# Design review: a minibinder for an Asp23/Gls24 family protein

The target, an Asp23/Gls24 family envelope stress response protein from Chloroflexota: MGVVQGKVTIAPLVLTTIVKQTTLDQRGVRRLAPIPPRMRSLRAGATIEDGIAIMVGEQGVQVEVHVVADNDSNMLKLGSTLQAEITRALEEMVGMPVVTVDVYIDDVAMPGADSANAS

The starting minibinder, 94 residues long: EELSEEEIEEEFENLYSLVQRFKRRVRRKRKKSPRGFKRILRLFLKVIFEYLSKFVSGEDVEKFPVEPNETLEELFERFDEMFEYIEEELEEFQ

Structure prediction before any mutation:
């Protein structure tokens, strides 16, 4: 499978950067959350950067992204929006099929908790 | 630690391949959905800028920031400038 595998050798760091910028561009995302240490050890072969884990396989790219959401976000809509936009970005920018996008909303930023404007 | 010259050259080669592939898609898709295309082009430029900033000095990358108000024509001009920059850097390694 090394002959025309993907026709492109894409550095894994490019893929994580695409996911990072796409995720941070969405309304309702406050920041990336770190992948828990326990989950990192289970990701043999994955490229991990910040809150993003990417595996490239024969069928395409598998993505895991961890975020902290804004308090006012609809969590189900945010998750499905991130899945759709990350898929779109990877397919359009690098032409790679996307097998899965798993979105983990690990925390919610409360308006008074993270702000100097806390009442 | 610090990237070697060989590692930096490899990163520019990866970047060149990515930009060339995107350039071909851009030409094919521009006519189908102008608004959706502008969004993806803007995002692509942000991605390349962040990627460059990881191994290129801040002076070289500060001239590429993407602004919120740019028109599609302005985004294409930035894309062309970025591609030329990458080509020139690669030629210096040859």
């Amino acid at each position: 499978m090394g002959v025309v595998q993907g026709k492109v050798t894409i550095a894994p760091l490019v893929l994580t950067t695409i996911v990072k910028q796409t995720t941070l561009d969405q309304r309702g995302v406050r920041r990336l959350a770190p992948i828990p240490p326990r989950m990192r050890s289970l990701r043999a072969g994955a490229t991990i950067e910040d809150g993003i884990a990417i595996m490239v396989g024969e069928q395409g790219v598998q993505v895991e992204v961890h975020v902290v959401a804004d308090n006012d976000s609809n969590m189900l809509k945010l998750g499905s929006t991130l899945q759709a936009e990350i898929t779109r970005a990877l397919e359009e920018m690098v032409g790679m099929p996307v097998v899965t996008v798993d979105v983990y909303i690990d925390d919610v930023a409360m308006p008074g908790a993270d702000s100097a404007n806390a009442s | 630690e610090e990237l070697s010259e060989e590692e930096i050259e490899e990163e520019f080669e990866n970047l060149y391949s990515l930009v060339q592939r995107f350039k071909r898609r851009v030409r094919r898709k521009r006519k189908k959905s102008p608004r959706g295309f502008k969004r993806i082009l803007r995002l692509f430029l942000k991605v390349i800028f962040e990627y460059l900033s990881k191994f290129v000095s801040g002076e070289d990358v500060e001239k590429f920031p993407v602004e919120p108000n740019e028109t599609l024509e302005e985004l294409f001009e930035r894309f062309d400038e970025m591609f030329e920059y990458i080509e020139e850097e690669l030629e210096e390694f040859q």

The site spans two helical stretches of the target and the loop from Thr9 to Ala11. Target Leu13, Val14, Ile18, Met93 and Val94 offer a nonpolar surface, accompanied by polar Thr17 and Gln21 and charged Lys20, Asp25, Glu85 and Glu92. The binder meets it with helices 1 and 2.

All structures and binding changes here come from computational modelling of the interface, not from measurement. Each variant is built on, and compared with, the best design so far, called the baseline.

## 1. N14Q/L45V

Following N14Q/L45V, the target is predicted to be bound less well than by the baseline. Binder Asn14, on helix 1, only grazes target Thr9 and Ala11, while Leu45, on helix 2, has no steady partner on the target. The variant cannot be placed reliably, and neither substitution can be blamed alone.

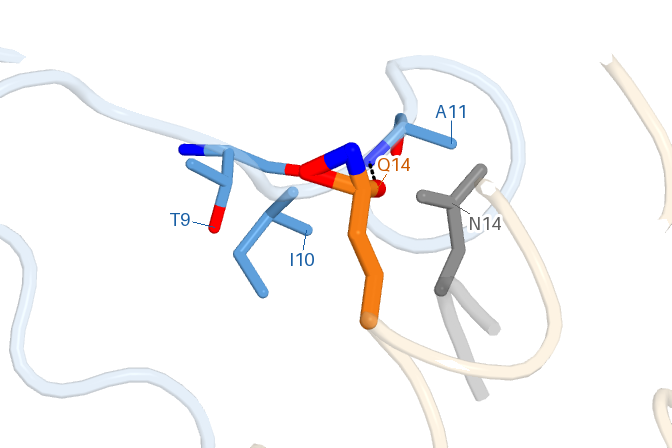
N14Q beside target Thr9, Ile10 and Ala11, with the old side chain gray, the new one orange and target residues blue. Here and below, any dashes link polar atoms that lie close in one sampled model; the discussion ignores those that don't recur across predictions.

## 2. D60I

Consider D60I. Relative to the baseline, predicted affinity is lowered. Binder Asp60 sits on helix 3 without a lasting target contact, and the variant's binding geometry is uncertain. The contacts do not explain this loss.

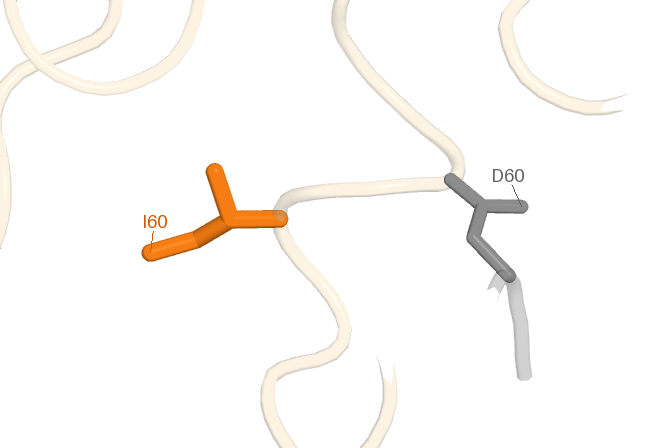
D60I, with the variant laid onto the earlier design's pose and no target residue close enough to draw.

## 3. E11V/F22Y

For the E11V/F22Y variant, the computed strength of binding shrinks. On binder helix 1, Glu11 brushes target Ala11 and Phe22 rests against target Met93. No dependable complex emerges after the change. A tyrosine hydroxyl may suit the nonpolar contact poorly, but its effect is not separated from that of E11V.

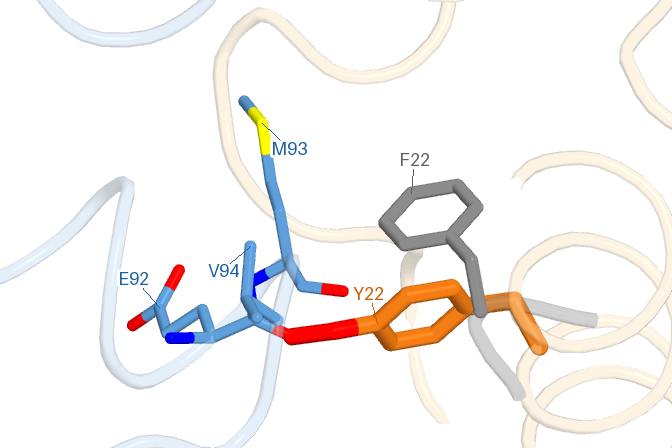
F22Y with target Glu92, Met93 and Val94.

## 4. R39S

Introduce R39S and what you get is a decline in predicted binding. Binder Arg39, on helix 2, forms a salt bridge with target Glu85. Serine is short and uncharged, so losing that pairing is a likely cause, although the variant's placement is unresolved.

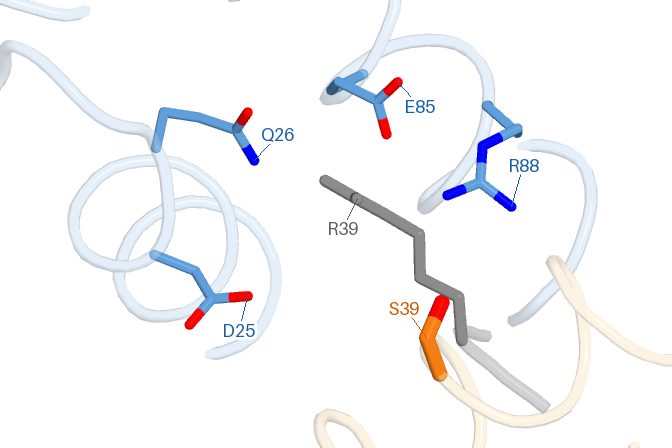
R39S with target Asp25, Gln26, Glu85 and Arg88.

## 5. L43N

In the presence of L43N, modelled binding appears diminished. Binder Leu43, on helix 2, lies against target Gln21, Thr22 and Met93, spanning both helical stretches. The variant has no trustworthy bound arrangement; the smaller, polar asparagine probably fills this space poorly.

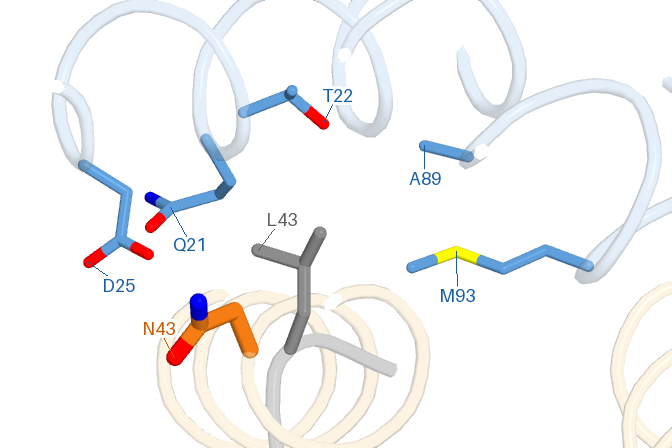
L43N, laid onto the earlier design's pose, with target Gln21, Thr22, Asp25, Ala89 and Met93.

## 6. F22L

Following F22L, the target is expected to be bound far less well than by the baseline. The substitution removes the binder ring that covers target Met93, and the complex is no longer modelled with confidence. Since leucine is also nonpolar, the ring's size or flat face probably matters.

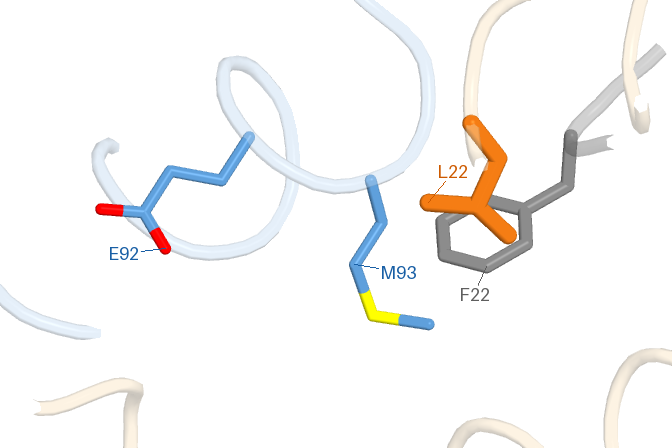
F22L with target Glu92 and Met93.

## 7. N14Q/L15F

Consider N14Q/L15F. Predicted affinity falls below that of the baseline. Of these neighbors on binder helix 1, Asn14 lightly meets the target loop and Leu15 makes no consistent contact. With no reliable geometry for the variant, the cause stays open, and the starting design remains the baseline.

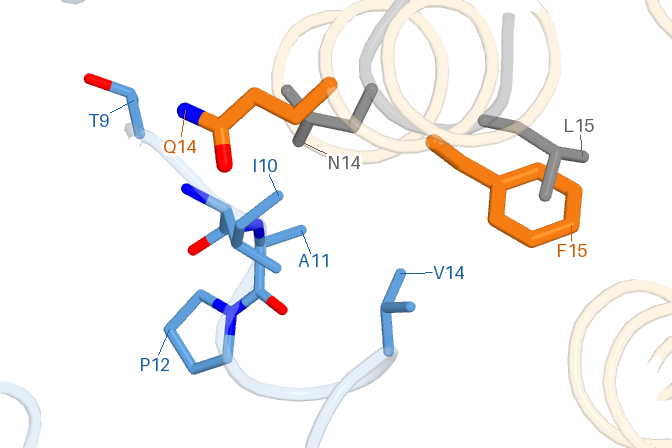
N14Q/L15F with target Thr9, Ile10, Ala11, Pro12 and Val14.

## 8. N14Q/F37V

For the N14Q/F37V variant, the predicted strength of binding grows. Where binder Asn14 only grazed the loop, the longer Gln14 lies along target Thr9, Ile10 and Ala11 and hydrogen-bonds to the Ala11 backbone. Binder Leu18 gains target Ile10, while binder Val47 loses target Met93. Position 37, on helix 2, has no steady target contact before or after.

Glutamine's reach is a tempting explanation, but N14Q also appears in two losing variants, so it cannot take the credit alone. Both substitutions are carried forward.

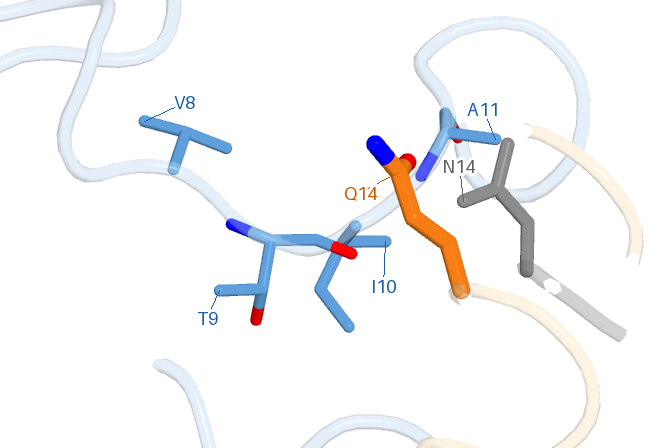
N14Q with target Val8, Thr9, Ile10 and Ala11.

## 9. I40W

Introduce I40W and computed binding declines. Binder Ile40, on helix 2, contacts target Glu92 and Met93, whereas tryptophan keeps only Glu92. Binder Leu43 also loses target Thr22, and binder Glu50 comes near the like-charged target Glu49. The bulky ring may shift the interface at a cost that new polar contacts elsewhere do not repay.

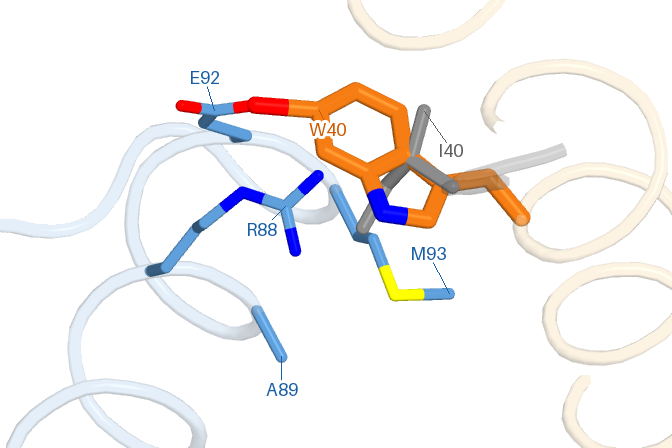
I40W with target Arg88, Ala89, Glu92 and Met93.

## 10. F22L/K29S

In the presence of F22L/K29S, predicted binding appears greatly diminished. In the baseline's helix 1, Phe22 sits against target Glu92 and Met93, and Lys29 forms a salt bridge with that same glutamate. The variant cannot be positioned with any certainty. The large loss from F22L alone in variant 6 suggests it contributes here too.

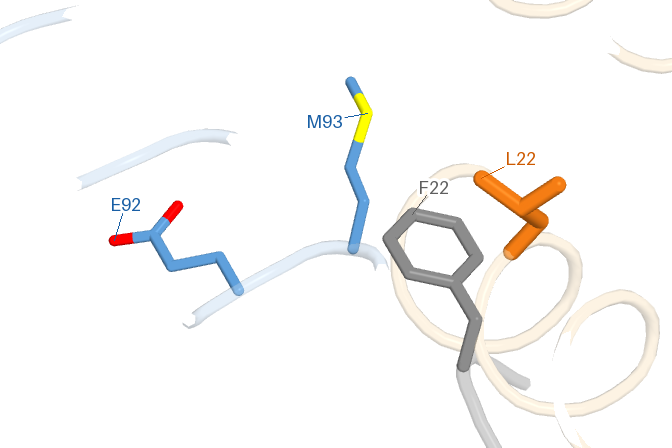
F22L beside target Glu92 and Met93.

## 11. R25K/E92K

Following R25K/E92K, the target is predicted to be bound about as well as by the baseline. Binder Arg25, on helix 1, skims target Glu91, Glu92, Val94 and Gly95; lysine instead hydrogen-bonds to the backbone of target Glu92. The binder's own residue 92, on helix 4, makes no steady contact in either form. The new bond brings no evident net gain, and the pair is not kept.

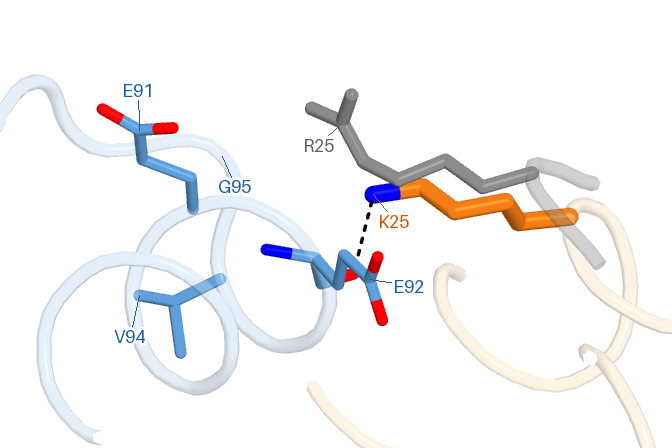
R25K with target Glu91, Glu92, Val94 and Gly95.

## 12. I40H/L43M

Consider I40H/L43M. Relative to the baseline, modelled affinity is sharply lowered. Binder His40 keeps target Glu92 but loses Met93, and binder Met43 keeps target Gln21 and Met93 but loses Thr22. The salt bridge from binder Lys54 to target Glu49 also disappears. Looser packing along helix 2 is a plausible cause, though each substitution's share is unknown.

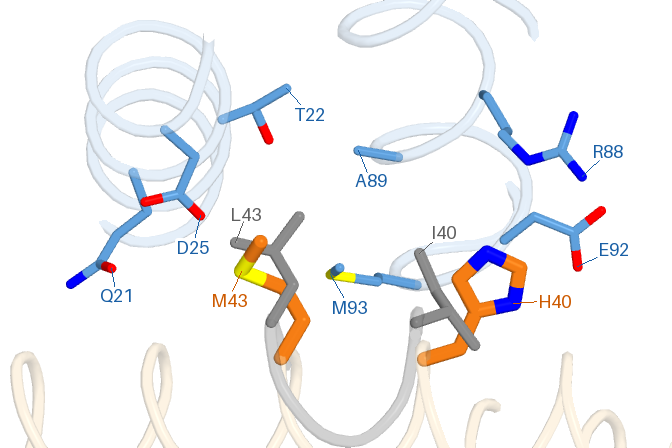
I40H/L43M with target Gln21, Thr22, Glu92, Met93 and their neighbors.

## 13. E11D/I40Q

For the E11D/I40Q variant, the expected strength of binding shrinks. Binder Asp11 settles against target Ile10, where Glu11 only brushed Ala11, but binder Gln14 loses target Thr9 and its backbone hydrogen bond. Binder Gln40 gives up target Met93 and scarcely reaches Glu92. Either region could be responsible, although every replacement tried for Ile40 loses the methionine contact.

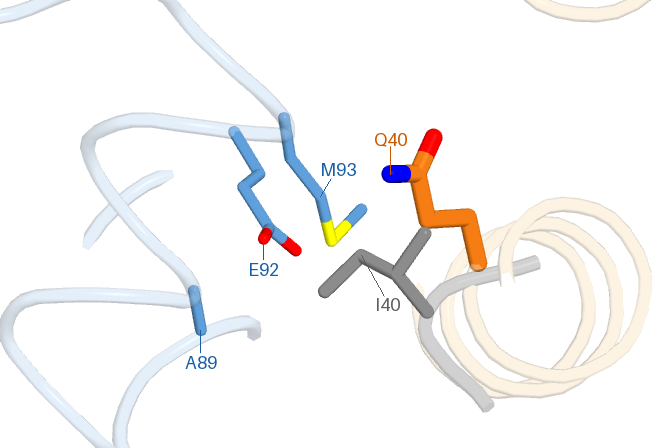
I40Q with target Ala89, Glu92 and Met93.

## 14. L18E

Introduce L18E and what you get is a steep decline in predicted binding. Binder Leu18, on helix 1, nestles against target Ile10 and Val94. The variant yields no credible placement, probably because glutamate would have to bury a charge among nonpolar side chains.

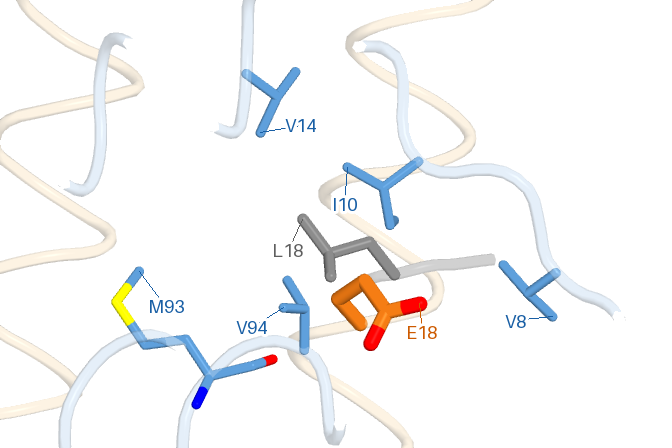
L18E with target Val8, Ile10, Val14, Met93 and Val94.

## 15. L15F

In the presence of L15F, modelled binding appears enhanced. Binder Leu15 has no steady contact, but the larger phenylalanine reaches target Val14. Binder Glu11, Leu18 and Phe55 gain target Ala11, Val14 and Leu13, respectively. This broader packing seems to outweigh losing the contact of Leu18 with target Ile10 and the salt bridge of Lys29 with target Glu92. L15F joins the baseline.

This design differs from the losing variant 7 only by F37V. Val37 therefore matters in this background, perhaps through the binder's own packing, since it has no direct contact to explain the effect.

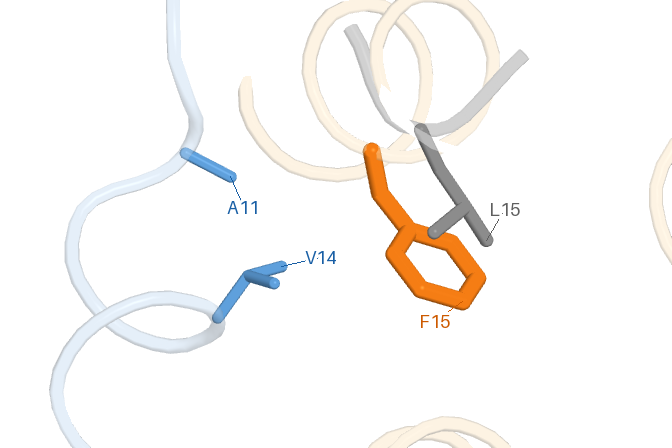
L15F with target Ala11 and Val14.

## 16. S4T/E50D

Following S4T/E50D, the target is predicted to be bound better than by the baseline. On binder helix 2, Asp50 keeps the glutamate's contacts with target Thr17 and Gln21 and its salt bridge to Lys20, adding packing against Lys20 and a hydrogen bond to Gln21. Binder Lys46 also gains target Gln21, while binder Lys54 loses its salt bridge to target Glu49.

The shorter acid may fit this polar patch more closely. Binder residue 4 lies in a loop with no steady target contact either way, but its contribution is not isolated. Both substitutions are kept.

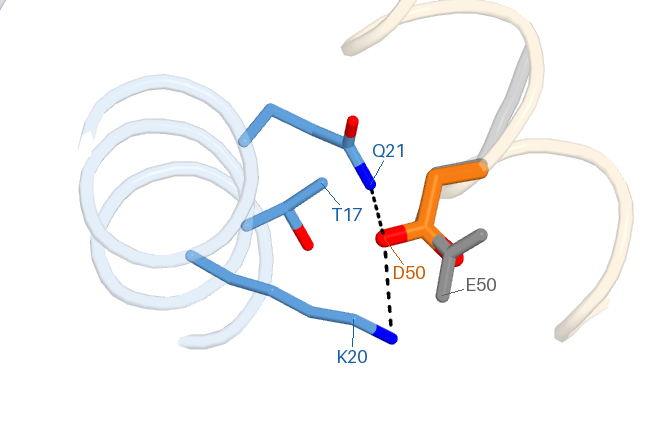
E50D with target Thr17, Lys20 and Gln21.

## The resulting design

The best design carries S4T/N14Q/L15F/F37V/E50D. It is predicted to bind far better than the start, and its interface is modelled with confidence.

Its sequence: EELTEEEIEEEFEQFYSLVQRFKRRVRRKRKKSPRGVKRILRLFLKVIFDYLSKFVSGEDVEKFPVEPNETLEELFERFDEMFEYIEEELEEFQ

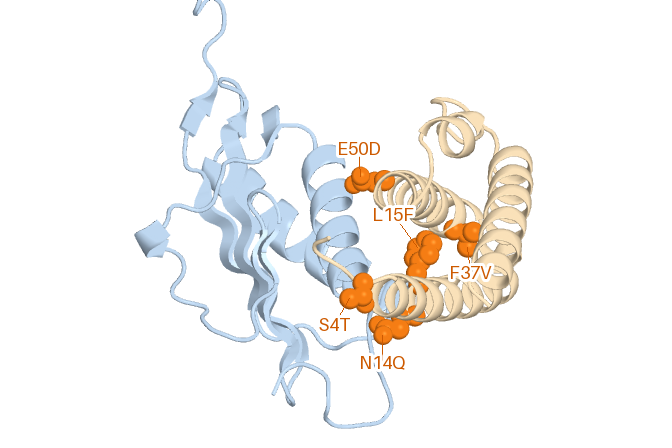
The whole final complex, with the target pale blue, the binder pale orange and side chains that differ from the start as orange spheres.

## What this target wants

The predictions favor close nonpolar packing. Binder Phe22, Ile40, Leu43 and Phe44 surround target Met93, with phenylalanine preferred at 22 and branched aliphatic side chains at 40 and 43. Binder Leu18 covers target Val94, and binder Val47 meets target Thr17, Ile18 and Gln21. The binder's aromatic Phe15, Tyr51 and Phe55 cover target Leu13 and Val14. Positions 44, 47, 51 and 55 are untested, so their roles rest on contacts alone.

Around this core, the predictions favor matched polar partners: binder Arg39 for target Glu85, Lys46 for target Asp25, Asp50 for target Lys20 and Gln21, and Gln14 for the backbone of target Ala11. Gln14 and Phe15 are best kept together with Val37, since the pair fares worse without it.

The modelled results argue against a charge like glutamate's at binder position 18, losing the ring at 22, removing the positive charge at 39, bulky or polar residues at 40, and a small polar residue at 43. They also warn against assuming that positions without target contacts, such as binder Asp60, are free to change.